# Mutating a minibinder against a VRR-NUC domain protein

The target is a VRR-NUC domain protein from Rhodobacterales, possibly one domain of a longer chain.

Target sequence: MNRVDRESPIQIQIVEYLRSVLPAGCMVHHCKNEINKRGKGIAIELAKAKRKGAITGFPDLLVLNYANVGPCFFEVKAEGNYATDTQKEVHEQLRALGYRVAVVRSVEDVRESLRKWAVGTREITSNWRSVGEIAAEMVKGQKDE

Starting minibinder, 66 residues: MELLSAEEKDLSGGTKLYRFFIRNPDTGNEFVLLIYLFKDGSADVFFRGASKEEAKQVLRLLKELR

Folding the sequences together gives this model.
Amino acid sequence: MNRVDRESPIQIQIVEYLRSVLPAGCMVHHCKNEINKRGKGIAIELAKAKRKGAITGFPDLLVLNYANVGPCFFEVKAEGNYATDTQKEVHEQLRALGYRVAVVRSVEDVRESLRKWAVGTREITSNWRSVGEIAAEMVKGQKDE
Amino acid sequence: MELLSAEEKDLSGGTKLYRFFIRNPDTGNEFVLLIYLFKDGSADVFFRGASKEEAKQVLRLLKELR
């Protein structure tokens, strides 16, 4: 397969952000469902994986927080891509069980989901002249040297 | 506090990530200041490897630069 993997960089950014913003002890887990076989062997391996409990279309990321907050799930997509029908069906089932699931394409989408769900975080937020402007100035000073 | 290096990275969706590698000259401790800058101008600020005192001092210095 010669496709560019636009999702992996986004997922890495999201995992790094989640591990920064969530309280100590929370876990971010990649729910791997990859089958690396081709041809006729793939059908056999897929059937075997399902018998072992794999769920086709399960979300990419599981966030395990403290029990009173509970878990949540993220499906990572590159910009312009959407959840498949199979993924949407799994998301609906997870929501019917009472879990929170979101399709995300950026760290910003994740941040917004956590706020919407009122998931407790340990972030320090600042708007005093925008710490971002100061950060940008500091980076420019380093590069000019 | 001694700034060892600074990085800026553009993330998906228009968020910027700044990483500042900092050394405490009194103790020799090296730590990281992470700033996620979002499109609406808000920011999330994190420290990796800093003591509470080190984080407070860096935040004070940043406020003084405004």

The target's site includes helical patches around Tyr17, Arg111 and Val131 to Gln142, plus a short strand, Ile124 to Ser126, and nearby Trp128. Below, residues belong to the binder unless labelled as the target's.

Each candidate is compared with the parent sequence, the best design so far. All structures, gains, losses and neutral effects are computational estimates rather than measurements.

## Candidate 1

Problem: Could Tyr36→Ala, Phe38→Lys, Asp44→Tyr and Leu62→Val boost binding?

Solution: No, predicted binding drops sharply. No reliable complex emerges, plausibly because the mutations remove aromatic packing on target Tyr17 and Val107 and a salt bridge to target Arg111.

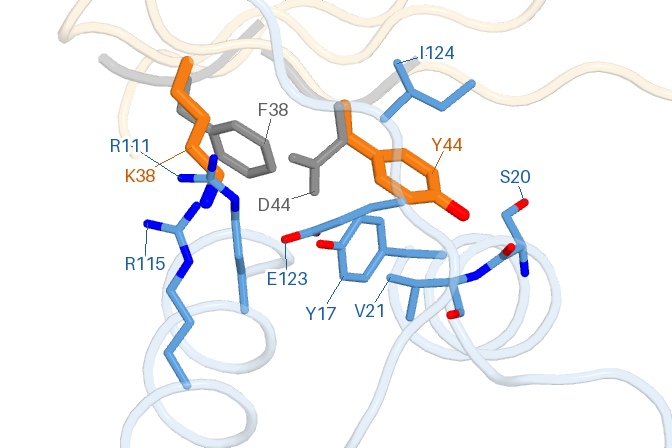
Asp44→Tyr and Phe38→Lys overlaid on the parent's pose, with old side chains gray, new ones orange, and target residues, including Tyr17 and Arg111, blue. These views use one predicted model apiece and draw its polar contacts as dashes; the text goes by what most predictions agree on, which may be fewer bonds.

## Candidate 2

Problem: How does predicted affinity change with Leu34→Lys and Arg66→Gln?

Solution: It rises, and this becomes the parent sequence. Leu34 only grazes target Ser20, whereas lysine hydrogen-bonds to it in place of Arg48 and forms a salt bridge with target Glu16. Gln66 trades a marginal contact for a hydrogen bond to target Ser130. Either mutation could explain the gain.

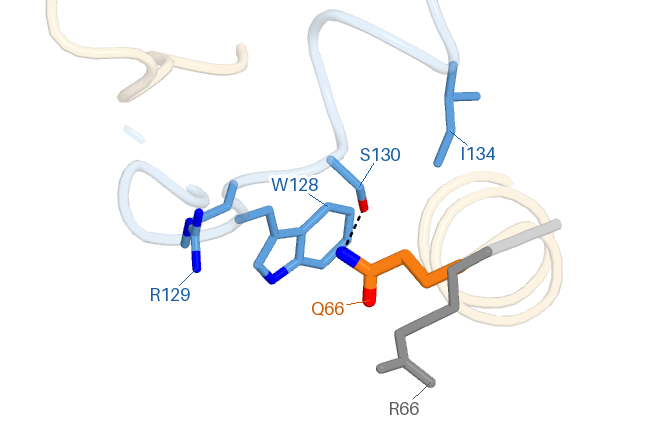
Arg66→Gln near target Ser130 and Ile134.

## Candidate 3

Problem: Do Tyr36→Phe and Asp44→Ser improve binding?

Solution: No, predicted binding is much worse. Phe36 loses target Val107. Ser44 hydrogen-bonds to target Glu123 but gives up aspartate's links to target Tyr17 and Arg111, and Val45's backbone bond to target Ile124 breaks. A new bridge from Asp40 to target Arg111 apparently cannot compensate.

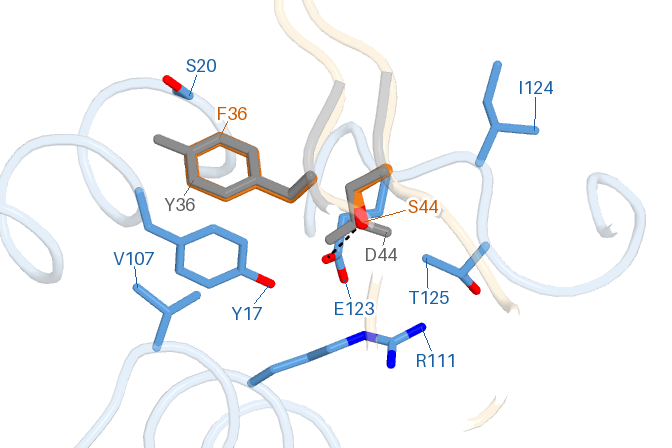
Asp44→Ser and Tyr36→Phe near target Tyr17, Arg111 and Glu123.

## Candidate 4

Problem: Are Phe20→Ile, Lys34→Arg, Tyr36→Met and Ala43→Gln an upgrade over the parent sequence?

Solution: No, they are a large predicted downgrade. The binder's placement becomes uncertain. Losing aromatic packing may hurt, as may crowding where Ala43 meets target Val131.

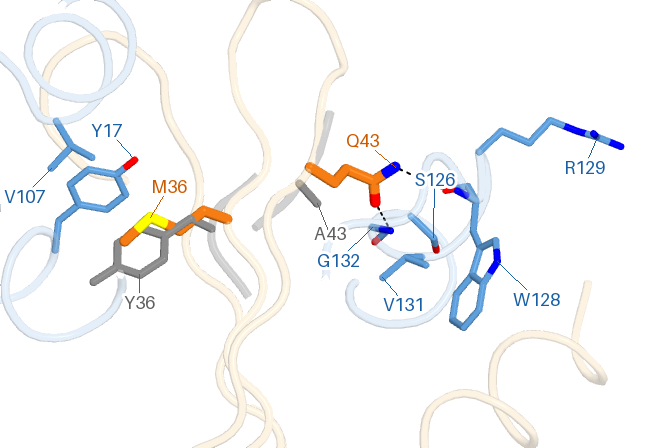
Ala43→Gln and Tyr36→Met near target Tyr17, Ser126 and Val131.

## Candidate 5

Problem: Could Leu17→Tyr, Phe38→Leu, Phe46→Leu and Leu59→Phe strengthen binding?

Solution: No, they are expected to weaken it greatly. Neither new leucine reaches target Tyr17 as the rings do, and Arg19's salt bridge to target Glu16 disappears. These losses seem to outweigh the new tyrosine's hydrogen bond to that glutamate and Phe59's packing against target Ile124 and Trp128.

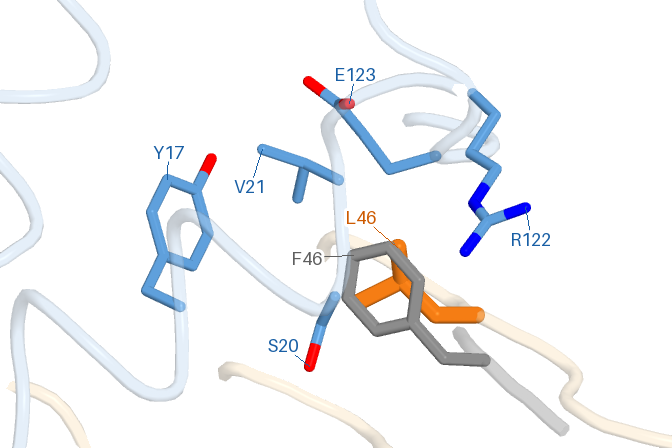
Phe46→Leu near target Tyr17, Ser20 and Val21.

## Candidate 6

Problem: What happens to predicted affinity with Arg19→Met, Ser42→Gln, Asp44→Ala and Gln66→Leu?

Solution: It falls. Target Glu16 loses its salt bridges from positions 19 and 34, and Ala44 cannot pair with target Arg111. Gln42's added hydrogen bond to target Arg115 and Leu66's broader packing appear to be poor substitutes for paired charges.

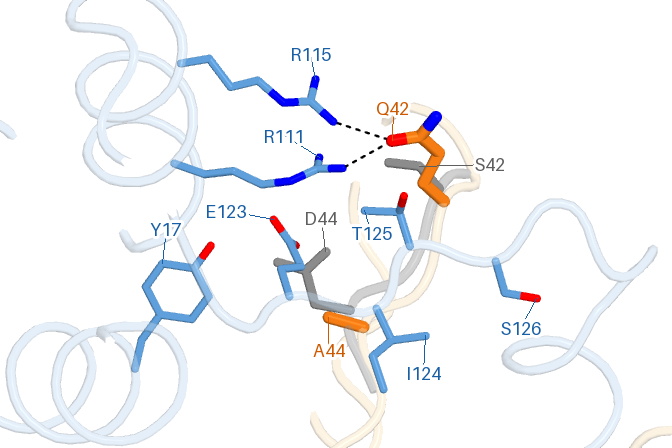
Asp44→Ala and Ser42→Gln near target Arg111 and Arg115.

## Candidate 7

Problem: Do Tyr18→Met, Gly41→Leu, Val45→Gln and Phe46→Leu improve binding?

Solution: No, modelled binding is far worse. With no dependable pose, the cause is unclear, but the mutations remove rings facing target Ala135 and Tyr17 and alter the strand that pairs with the target's.

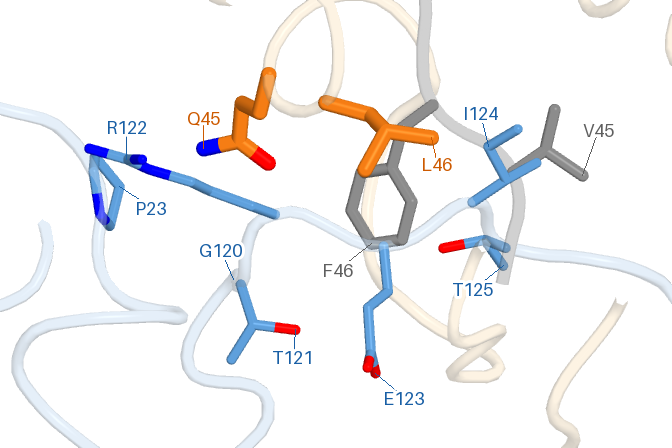
Phe46→Leu and Val45→Gln near target Arg122, Glu123 and Ile124.

## Candidate 8

Problem: Is Ser12→Val with Tyr36→Phe an upgrade?

Solution: No, it is a predicted downgrade. Val12 keeps serine's contacts with target Ile10 and Gln13, while Phe36 again loses target Val107. Both positions shed a hydroxyl, and the contacts do not settle which matters.

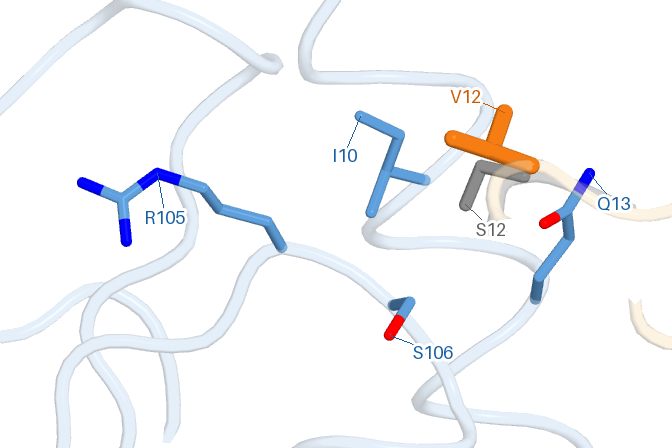
Ser12→Val near target Ile10, Gln13 and Arg105.

## Candidate 9

Problem: Could Leu17→Tyr, Tyr36→His, Ala43→Lys and Leu59→Phe boost binding?

Solution: No, computed binding falls steeply. No convincing arrangement is found. Lysine may fit poorly in alanine's place against target Val131, and histidine offers target Tyr17 a smaller, more polar ring.

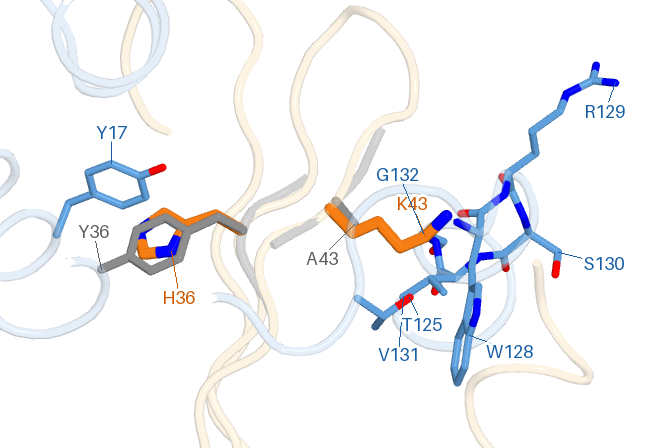
Ala43→Lys and Tyr36→His overlaid on the parent's pose, near target Tyr17 and Val131.

## Candidate 10

Problem: How does predicted affinity respond to Leu17→Phe, Ala43→Ile, Asp44→Ser and Val45→Ala?

Solution: It falls. The backbone bonds to target Ile124 and Ser126 survive, and Ile43 gains target Trp128. However, Ser44 again lacks the links to target Tyr17 and Arg111, a likely cost, and Leu37 leaves target Gly132.

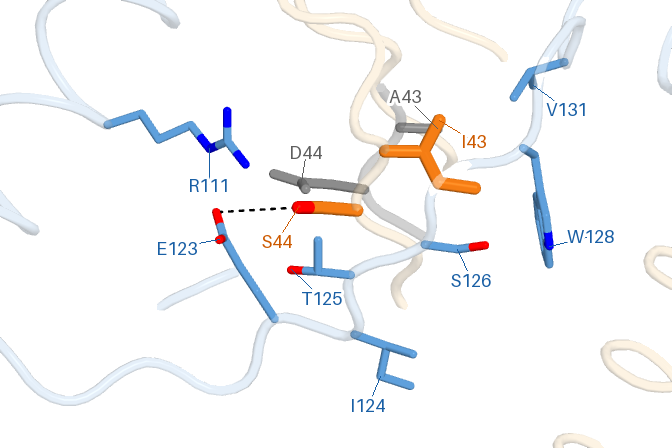
Asp44→Ser and Ala43→Ile near target Arg111, Glu123 and Trp128.

## Candidate 11

Problem: Do Thr15→Val, Tyr36→Phe, Asp44→Ala and Lys63→Arg improve binding?

Solution: No, predicted binding is much worse. Positions 15 and 63 keep their contacts. As in candidate 3, aspartate's polar links vanish along with Val45's backbone bond and position 36's contact with target Val107, suggesting that changing 36 and 44 together loosens the strand pairing.

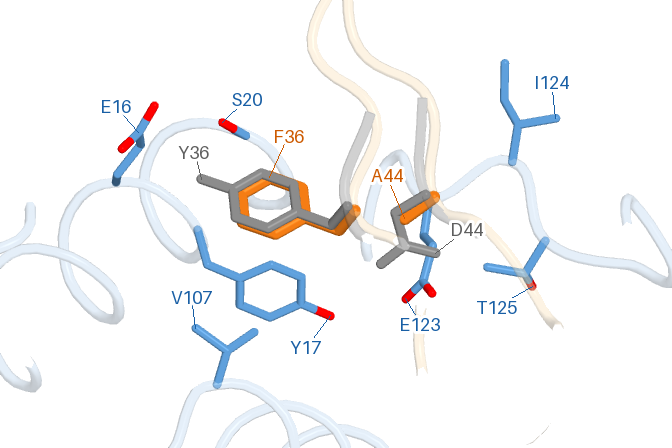
Asp44→Ala and Tyr36→Phe near target Tyr17, Val107 and Ile124.

## Candidate 12

Problem: Is Tyr18→Phe with Tyr36→Phe an upgrade?

Solution: No, it is a predicted sideways move, and the parent sequence stays. Phe18 still covers target Ala135, Ala136 and Val139, so the ring seems sufficient. Phe36 loses target Val107 without evident cost, which points suspicion at its companion mutations in candidates 3, 8 and 11.

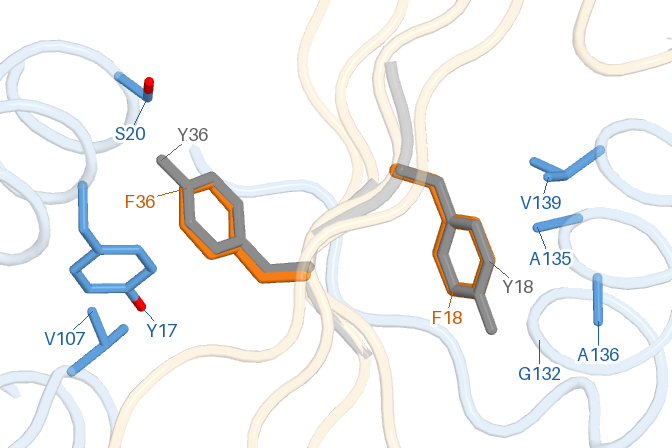
Tyr18→Phe and Tyr36→Phe near target Tyr17, Ala135 and Val139.

## Candidate 13

Problem: Could Tyr36→Trp, Asp40→Ser, Gly49→Asn and Lys63→Arg strengthen binding?

Solution: Yes, predicted binding improves, and all four enter the parent sequence. Trp36 gives up target Val107 but spans target Glu16, Tyr17 and Ser20, while Phe38 and Phe46 leave that tyrosine. Ser40 is peripheral, Asn49 makes no lasting contact, and Arg63 rests on target Trp128 as lysine does. The larger ring is a plausible cause, though it is never tested alone.

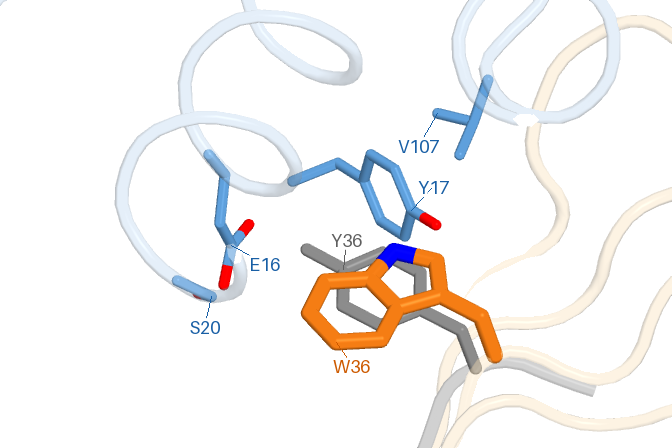
Tyr36→Trp near target Glu16, Tyr17 and Ser20.

## Candidate 14

Problem: How does predicted affinity change with Ala43→Pro and Val45→Phe?

Solution: It falls. Both new side chains touch target Val131, but the backbone hydrogen bonds to target Ser126 and Ile124 are gone. Proline has no amide hydrogen to donate, and added packing apparently cannot replace strand pairing.

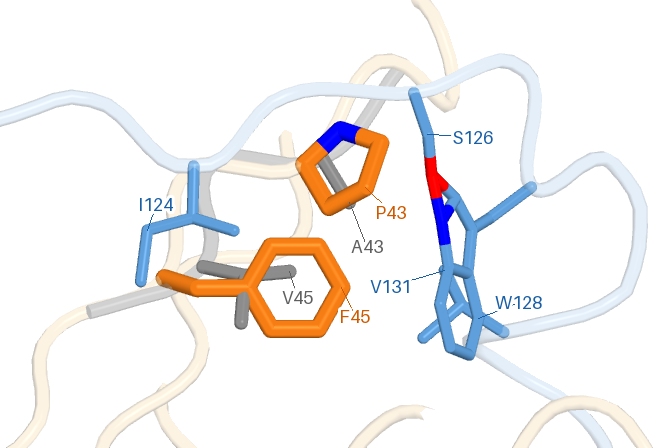
Ala43→Pro and Val45→Phe near target Ile124, Ser126 and Val131.

## Candidate 15

Problem: Do Glu8→Phe and Phe20→Val improve binding?

Solution: No, modelled binding is far worse. Phe8 keeps glutamate's contact with target Val139, but Val20 retains only target Met138, losing target Ala135 and Val139. Hydrogen bonds from Leu4 and Ser12 also disappear, suggesting a disturbed first strand.

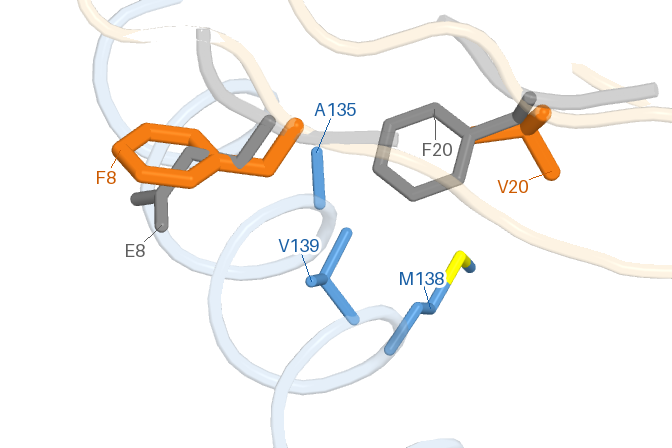
Phe20→Val and Glu8→Phe near target Ala135, Met138 and Val139.

## Candidate 16

Problem: Are Leu3→Ile, Tyr18→Glu, Ile35→Val and Asp44→Glu an upgrade?

Solution: No, they are a large predicted downgrade. No trustworthy complex results. Glu18 would put charge against a nonpolar target patch, and Glu44 may be too long to reproduce the parent's bridges to target Arg111 and Arg115.

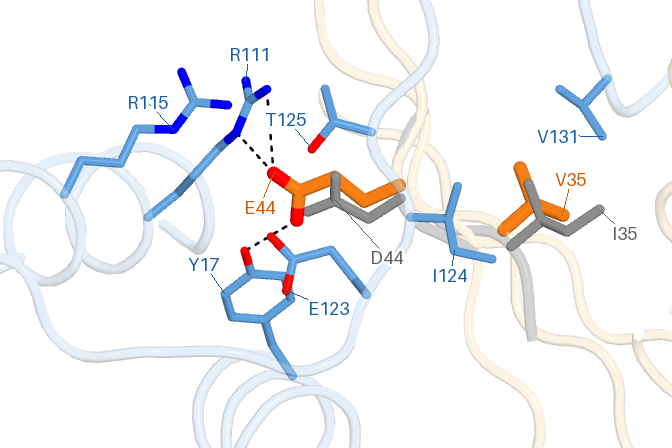
Asp44→Glu and Ile35→Val near target Arg111, Arg115 and Val131.

## Candidate 17

Problem: Could Arg19→Lys and Phe20→Leu boost binding?

Solution: No, predicted binding stays level, and neither is kept. Lysine preserves the salt bridge to target Glu16. Leu20 contacts only target Met138, just like Val20, so those lost contacts alone probably do not explain candidate 15.

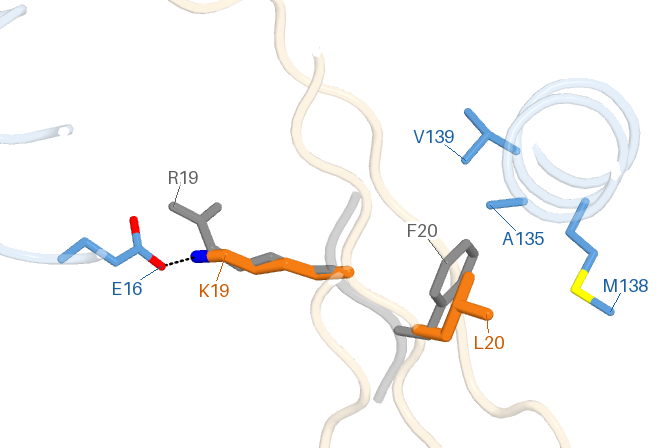
Phe20→Leu and Arg19→Lys near target Glu16 and Met138.

## Candidate 18

Problem: What happens to predicted affinity with Leu11→Arg and Lys34→Arg?

Solution: It falls sharply. The binder cannot be placed reliably. Arginine may spoil Leu11's packing against target Gln13, or Lys34's fit with target Glu16 and Ser20 despite keeping the charge.

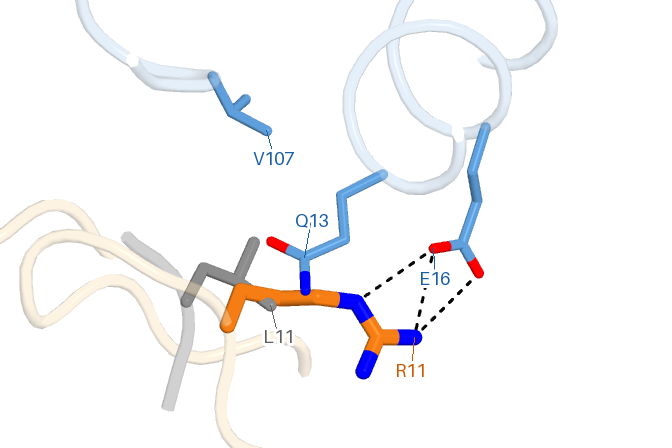
Leu11→Arg near target Gln13, Glu16 and Val107.

## What the target wants

The best design is candidate 13, predicted to bind far better than the start. It carries Leu34→Lys, Tyr36→Trp, Asp40→Ser, Gly49→Asn, Lys63→Arg and Arg66→Gln.

Final sequence: MELLSAEEKDLSGGTKLYRFFIRNPDTGNEFVLKIWLFKSGSADVFFRNASKEEAKQVLRLLRELQ

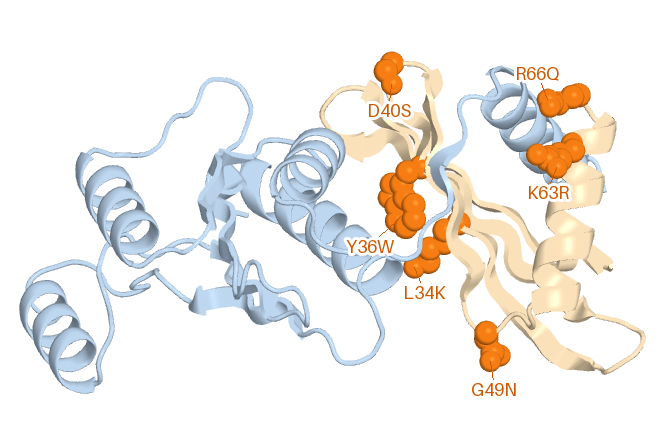
The final complex, with the target pale blue, the binder pale orange, and side chains that differ from the start as orange spheres.

The predictions favor backbone pairing from Ala43 and Val45 to target Ser126 and Ile124, with Asp44 between them engaging target Tyr17, Arg111 and Arg115. They also favor positive charges facing target Glu16: lysine at 34, and arginine or lysine at 19. Around these sit aromatic rings at 18, 36, 38 and 46, with tryptophan at 36 in the best design, and phenylalanine or leucine at 20.

Because mutations always come in groups, the cautions are inferences. The predictions argue against replacing Asp44, putting proline or bulky residues at 43, removing the rings at 18, 36, 38 or 46, and introducing arginine at 11 or 34.